# Designing a minibinder against a bacterial TlpA family protein disulfide reductase

Target sequence: MRFALLVSLFLLAACGGDAPNVPGNGSPAPAFKAERLSGGTLELPGDLAGKVVAIRFWADWCPYCRNEMAALNPLYADLKAQGMEMLAVNVAQGLDRIEPFVADLKIVYPVLFDPDGAIARSYGVSALPVTWFVDREGRLRGKIVGESTPDIFLARARELLGNPHGQ

Starting binder sequence: GYHLSDAEFEEVLEYVIQRAEQKNGGKPLKKSVARRRLRRFLAKKSPEEDLKEIVADGVDEMLEYLAEKAAAGEDDDD

Backbone model:
Amino acid sequence: MRFALLVSLFLLAACGGDAPNVPGNGSPAPAFKAERLSGGTLELPGDLAGKVVAIRFWADWCPYCRNEMAALNPLYADLKAQGMEMLAVNVAQGLDRIEPFVADLKIVYPVLFDPDGAIARSYGVSALPVTWFVDREGRLRGKIVGESTPDIFLARARELLGNPHGQ
Amino acid sequence: GYHLSDAEFEEVLEYVIQRAEQKNGGKPLKKSVARRRLRRFLAKKSPEEDLKEIVADGVDEMLEYLAEKAAAGEDDDD
């Protein structure tokens, strides 16, 4: 192993940010500040430092968004106790669509506004639903695109909650 | 016509393009063509229609365009 290569990969420990799928080597999650449905603002990464974060992008017209979001409700309290946060980012809709959807599903995790879609675009989201995972260091660690199951979500969450970065 | 804010229109547009391309073997849609067709499509819809159904029908609109283009051997925009 050459010294010069390790120096380059030191910015990877740091790593060159375009090396996908290497544990601990993902891109930094795009920063954002968003208003919460419950009031006030949330800022990633600042308000969530040291947490595993699942960021779910959704809209009420999305055919697969409803059932998966409801199915995550019973998982939230336990995952939060383990150091995870779950964020539901509504893409480009207003209160007249967001409030009825959230109330009907009794969503228990934070709901955030993205009224101009800028957060979704910064995360490269062009289909719905998408769930991005962010590790405790603030780096993107993969996504789930489209219809999924609570078991797939839990497998990703448990890996990040119990698996230190690096190897 | 069915009215969407500019931001929501762009999100719906991205969705219908991606779904149509996925269903049509990945053949690309020009965004300018898709935007124009989606605007015309929405202009024909009444405000009373369900947005979820409008979005599903919008995907079908794009698939019909791709099928017409393939059958004609054309690569034109209107």

All structures and binding outcomes here are computed predictions, not measurements.

## Binder helices 1 and 3

Q: In trial 1, is K52S+E53D predicted to disrupt binding to the target?

A: No, predicted binding looks about the same, and the starting design stays the parent sequence. That design cannot be placed reliably on the target. In the variant, binder S52 rests against target W61, while binder D53 makes no lasting contact.

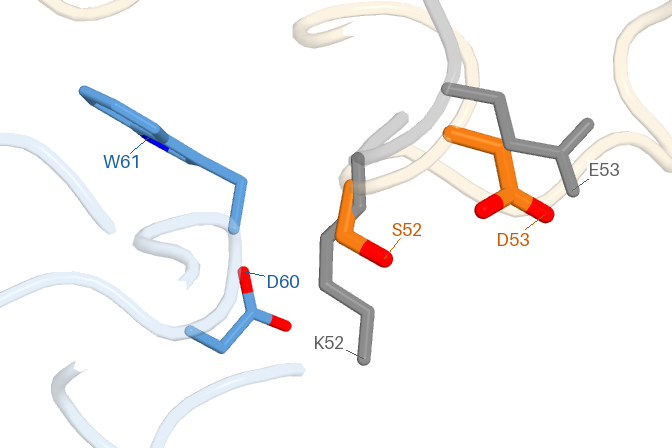
K52S+E53D near target D60 and W61, with old side chains in gray, new ones in orange and target residues in blue. Each close-up shows one of several predicted models, with close polar atoms joined by dashes; the text goes by what most predictions agree on, which may be fewer bonds.

Q: In trial 2, is A7N+Y15Q+L51H predicted to bind more strongly or more weakly than the parent sequence?

A: More weakly, so it is dropped. All three substitutions make the binder more polar, but neither design settles into a trustworthy position, so contacts cannot explain the decline.

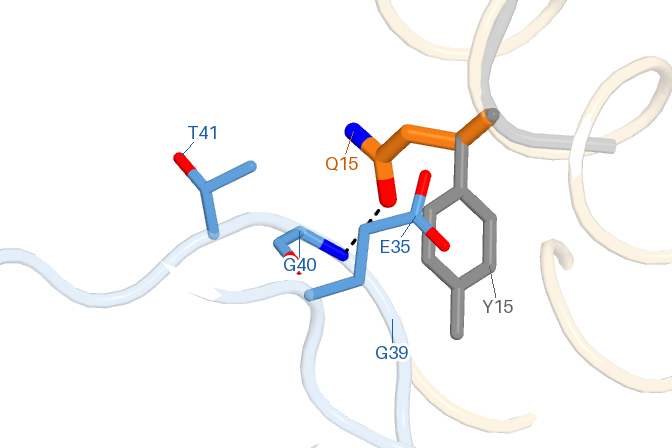
Y15Q with target E35, G39, G40 and T41, the old binder overlaid on the new pose.

Q: In trial 3, where does E11F+E61D land relative to the parent sequence?

A: Far above it in predicted binding, and it becomes the new parent sequence. The binder now has a defined position, with F11 on helix 1 lying against target V91, G117, A120 and S126. This small-residue, largely nonpolar patch plausibly suits a phenyl ring better than a charged glutamate. Binder D61 on helix 3 has no stable contact, so F11 is the likelier contributor, though neither substitution is tested alone.

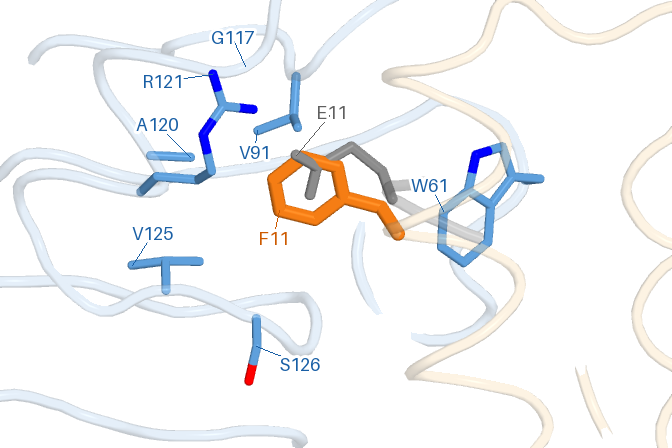
E11F among target W61, V91, G117, A120 and S126.

## Around target W61 and the V91–A120 patch

Q: In trial 4, would E8N+K52M hurt the binder's modelled grip?

A: Yes, it is predicted to weaken binding greatly, and it is discarded. Binder E8 hydrogen-bonds to target W61 and Q93 and touches A92, despite sitting near the like-charged target D60. The shorter N8 keeps W61 and A92 but loses Q93. Binder M52 extends the lysine's contact with target W61 to P63 and R66. Losing the Q93 bond may matter, but the methionine could share the blame.

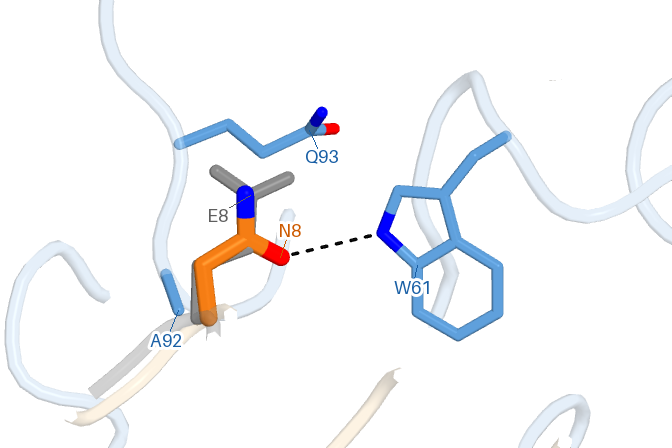
E8N beside target W61, A92 and Q93.

Q: In trial 5, is F11W+K52I+V55L expected to disrupt binding?

A: Yes, predicted binding falls sharply, and the parent sequence stands. Binder W11 reaches target W61, V125 and L128 but leaves G117. Binder I52 and L55 lean on target W61, as their predecessors do. Elsewhere, binder E8 gains a salt bridge to target R97, while binder Y2 and L51 lose R97 and binder A7 loses target D116. The bulkier ring may be nudging helix 1 out of place.

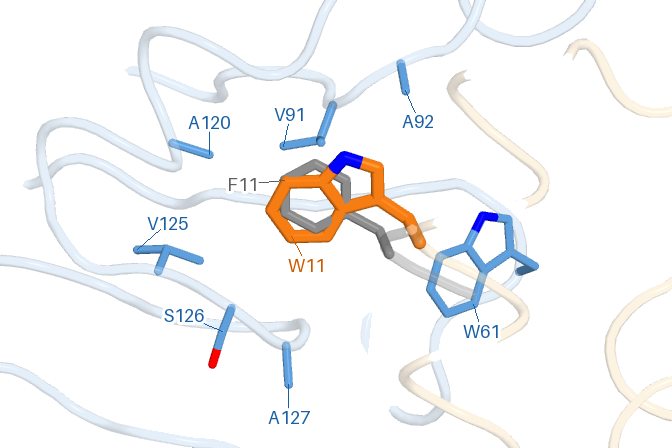
F11W with target W61, V91, A120, V125 and S126.

Q: In trial 6, which better describes F11W+E14S+Y15W: a stronger predicted binder than the parent sequence, or a weaker one?

A: A weaker one, and it is not kept. Binder W11 retains the phenylalanine's partners and adds target V125 and L128. Binder W15 covers target W61 and P63, as the tyrosine does, and S14 gives up the glutamate's contact with target S126. Binder R19 gains target Y64, but binder A7 again parts from target D116. That loss in both W11 variants hints that tryptophan is too large here.

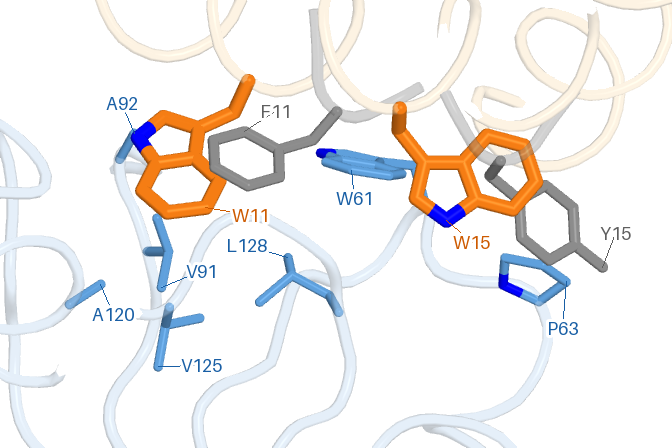
F11W+Y15W with target W61, P63, V91, A120 and L128.

Q: In trial 7, where does L51Y+K52R fall against the parent sequence?

A: Below it in predicted binding, so it is set aside. Binder Y51 keeps the leucine's contacts with target W61 and R97, touches D60 and hydrogen-bonds to W61. Binder R52 trades target W61 for D60 and brings its positive charge close to target R66. That repulsion could outweigh the new hydrogen bond, although the tyrosine may carry its own cost.

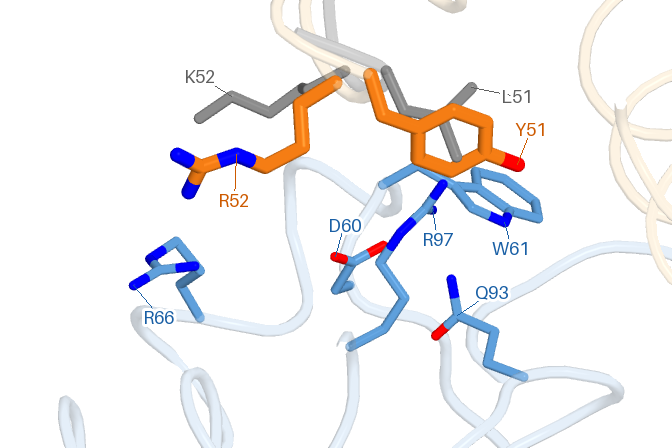
L51Y+K52R near target D60, W61, R66 and R97.

Q: In trial 8, would E8Y+F11Y+L51R loosen the binder's predicted hold?

A: Yes, the modelled loss is large, and the variant is rejected. It has no dependable placement, so only the old contacts offer clues. The substitutions remove binder E8's hydrogen-bonding carboxylate, add a hydroxyl to the ring on the target's V91–A120 patch, and put a positive charge where binder L51 meets target R97. Any of these could be costly.

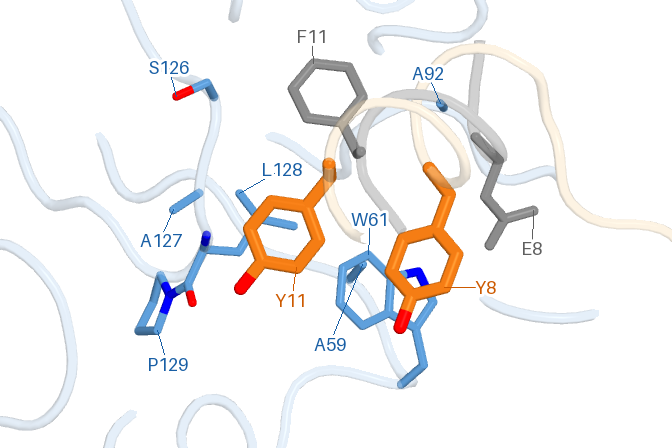
F11Y+E8Y overlaid on the earlier design's pose, with target W61, A92, S126 and L128.

## The flanks at target S126 and W61

Q: In trial 9, does the model expect E14L+L51Y to disrupt binding?

A: Yes, predicted binding is severely disrupted, and the parent sequence is unchanged. The binder adopts a different pose. Its L14 still touches target S126, as the glutamate does, but Y51 has no consistent partner, whereas the leucine meets target W61 and R97. Both L51Y variants fare poorly, which suggests, without isolating it, that tyrosine fits badly here.

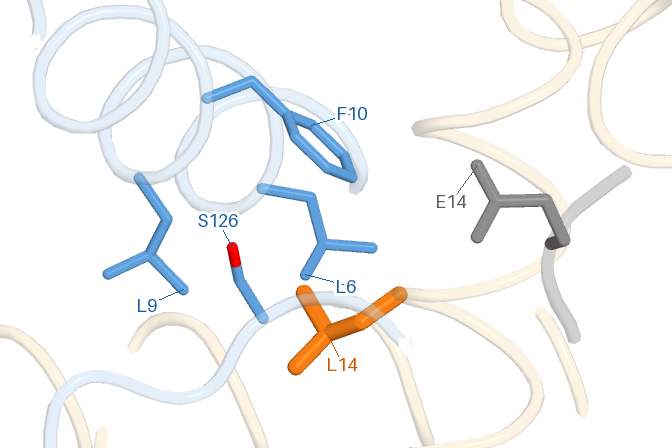
E14L with target L6, L9, F10 and S126, the old binder overlaid on the new pose.

Q: In trial 10, is E14S+V55Y modelled as a stronger or a weaker binder than the parent sequence?

A: A much weaker one, and it is abandoned. Binder S14 and Y55 keep the old partners, target S126 and W61 respectively, but the pose shifts. Target R97 forms a salt bridge with binder E8 and loses its hydrogen bond to binder Y2, while binder R19 meets target Y64. Fitting a tyrosine into a valine's space may force the shift.

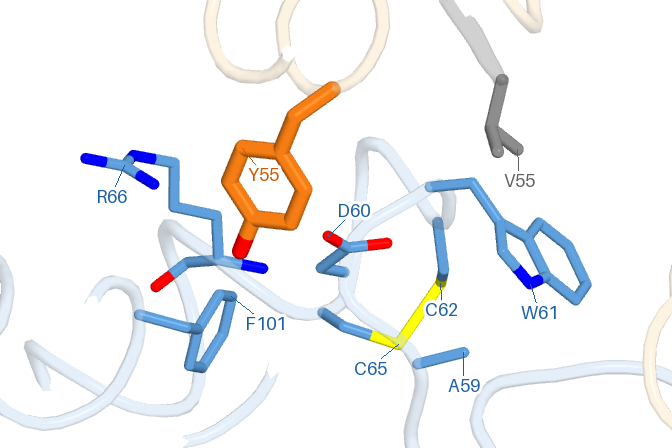
V55Y with target D60, W61, C62 and R66, the old binder overlaid on the new pose.

Q: In trial 11, where does A7L+L51N+K52N stand relative to the parent sequence?

A: Below it in modelled binding, so it goes no further. Binder L7 adds target A92 to the alanine's contact with D116. Binder N51 stays on target W61 and hydrogen-bonds to D60 but leaves R97, and N52 only grazes the target from D60 to P63. Binder E8 gains packing on target W61 and a salt bridge to R97, which loses its bond to binder Y2. The two asparagines may cover the W61 ring less well than leucine and the lysine's hydrocarbon stem.

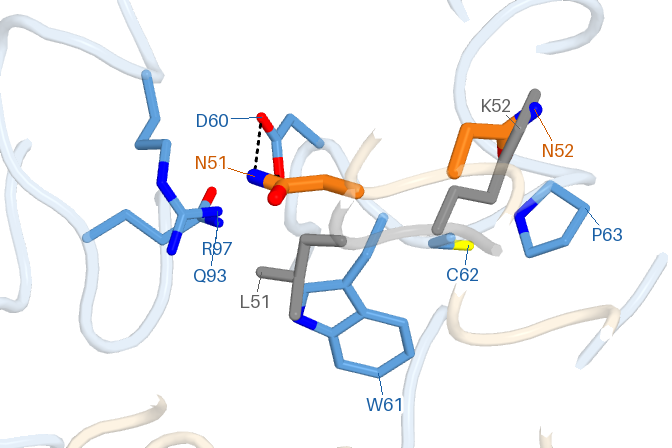
L51N+K52N beside target D60, W61, P63 and R97.

Q: In trial 12, would E14R+L51F+V55Q hurt the computed grip on the target?

A: Yes, it is predicted to weaken binding drastically, and it is dropped. No reliable bound arrangement emerges. The variant reverses a binder charge beside target S126 and replaces two aliphatic side chains on target W61 with a bulky ring and a polar amide. Their separate effects cannot be told apart.

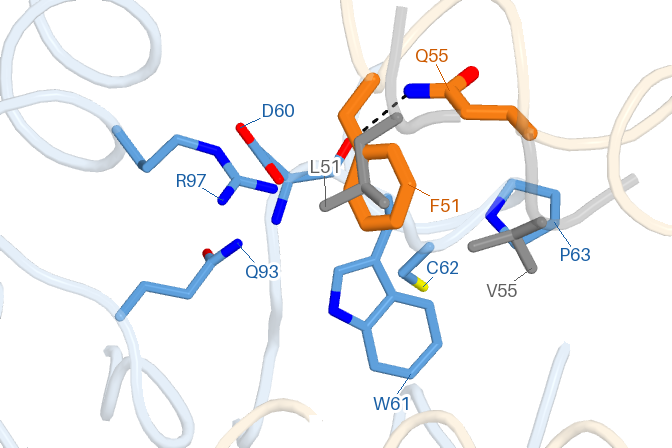
L51F+V55Q with target D60, W61, P63 and R97.

## Helix 1 and the target loops

Q: In trial 13, is E8A+F11K+K52R predicted to disrupt binding?

A: Yes, computed binding drops steeply, and the parent sequence remains. The variant cannot be positioned with confidence. Alanine cannot make binder E8's hydrogen bonds to target W61 and Q93, and lysine offers a charge to the mostly nonpolar patch under binder F11. Binder R52 may also meet repulsion from target R66, as suggested in trial 7.

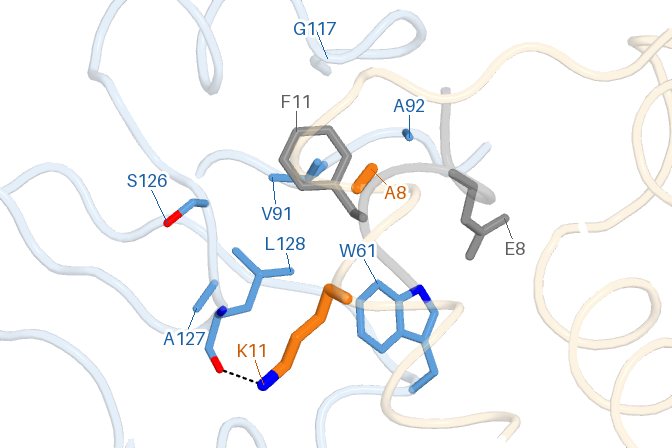
F11K+E8A with target W61, V91, A92, G117 and S126.

Q: In trial 14, which describes Y15S+K52S: stronger or weaker predicted binding than the parent sequence?

A: Stronger, and it becomes the new parent sequence. Binder S15 keeps target W61, exchanges the tyrosine's contact with P63 for A127, and hydrogen-bonds to the backbone of target L128. Binder Q18 also reaches target A127, and S52 stays on W61, though binder Y2 and L51 lose target R97. A small hydroxyl side chain at 15 may let helix 1 sit closer to the target loop, but K52S could contribute too.

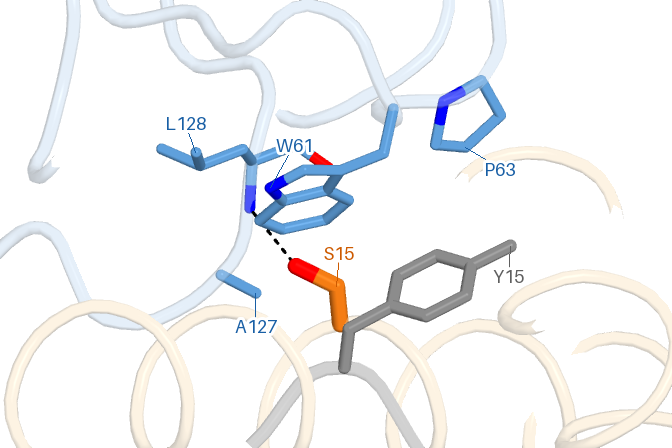
Y15S among target W61, P63, A127 and L128.

Q: In trial 15, where does A7V+E8Q+F11A land compared with the parent sequence?

A: Far below it in predicted binding, so it is discarded. Binder A11 retains only target W61, giving up the ring's contacts with V91, G117, A120, S126 and L128. Binder Q8 hydrogen-bonds to the target A92 backbone instead of W61 and Q93. Binder V7 adds target A92 to D116, and binder Y2 regains its bond to target R97. These gains probably cannot offset the emptied patch and the lost glutamate bonds.

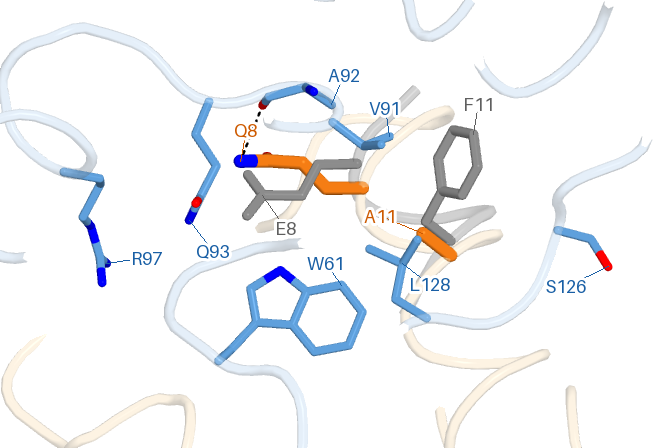
F11A+E8Q with target W61, V91, A92, Q93 and S126.

Q: In trial 16, would A7V+L38F+F41L hurt the binder's modelled grip?

A: No, it is predicted to improve it, and all three substitutions are kept. Binder V7 touches target A92 as well as the alanine's partner, D116, perhaps filling a small gap. Binder positions 38 and 41 on helix 2 have no persistent target contact before or after, but could act through the binder's own fold, so valine cannot take sole credit.

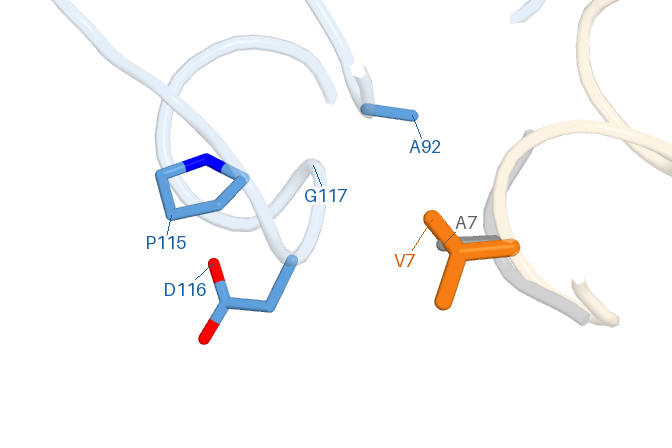
A7V beside target A92, P115, D116 and G117.

## What this target wants from a binder

The best design comes from trial 16 and carries A7V, E11F, Y15S, L38F, F41L, K52S and E61D. It has a confidently modelled interface and far better predicted binding than the start.

Final binder sequence: GYHLSDVEFEFVLESVIQRAEQKNGGKPLKKSVARRRFRRLLAKKSPEEDLSEIVADGVDDMLEYLAEKAAAGEDDDD

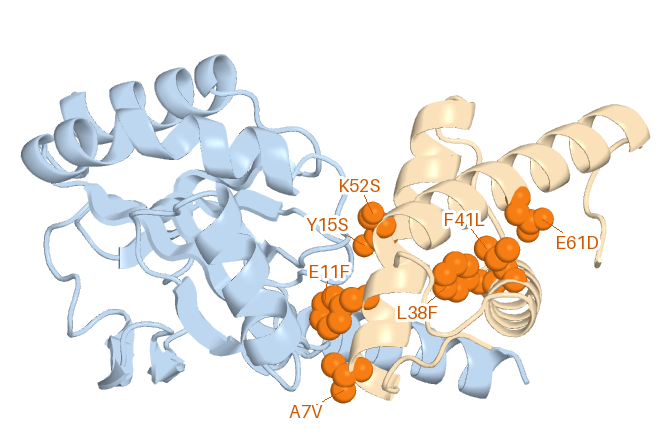
The whole final complex, with the target in pale blue, the binder in pale orange and side chains that differ from the start as orange spheres.

Because every trial combines substitutions, these preferences are inferences. On binder helix 1, the predictions favor phenylalanine at 11, covering target W61, V91, G117, A120, R121, S126 and L128. They favor glutamate at 8, which hydrogen-bonds to target W61 and Q93 and forms a salt bridge with R97. Serine at 15 reaches the target L128 backbone, and valine at 7 fits against target A92 and D116. At the edge, binder E14 and Q18 touch target A127, and binder R19 hydrogen-bonds to target Y64.

Around target W61, the predictions favor modest, uncharged side chains: binder V12 on helix 1, and L51, S52 and V55 on helix 3.

The predictions disfavor variants that replace binder E8, F11, E14, L51 or V55, or that put arginine at 52 near target R66. Above all, they argue against adding bulk simply to gain contacts, since larger side chains repeatedly touch more of the target in designs with weaker predicted binding.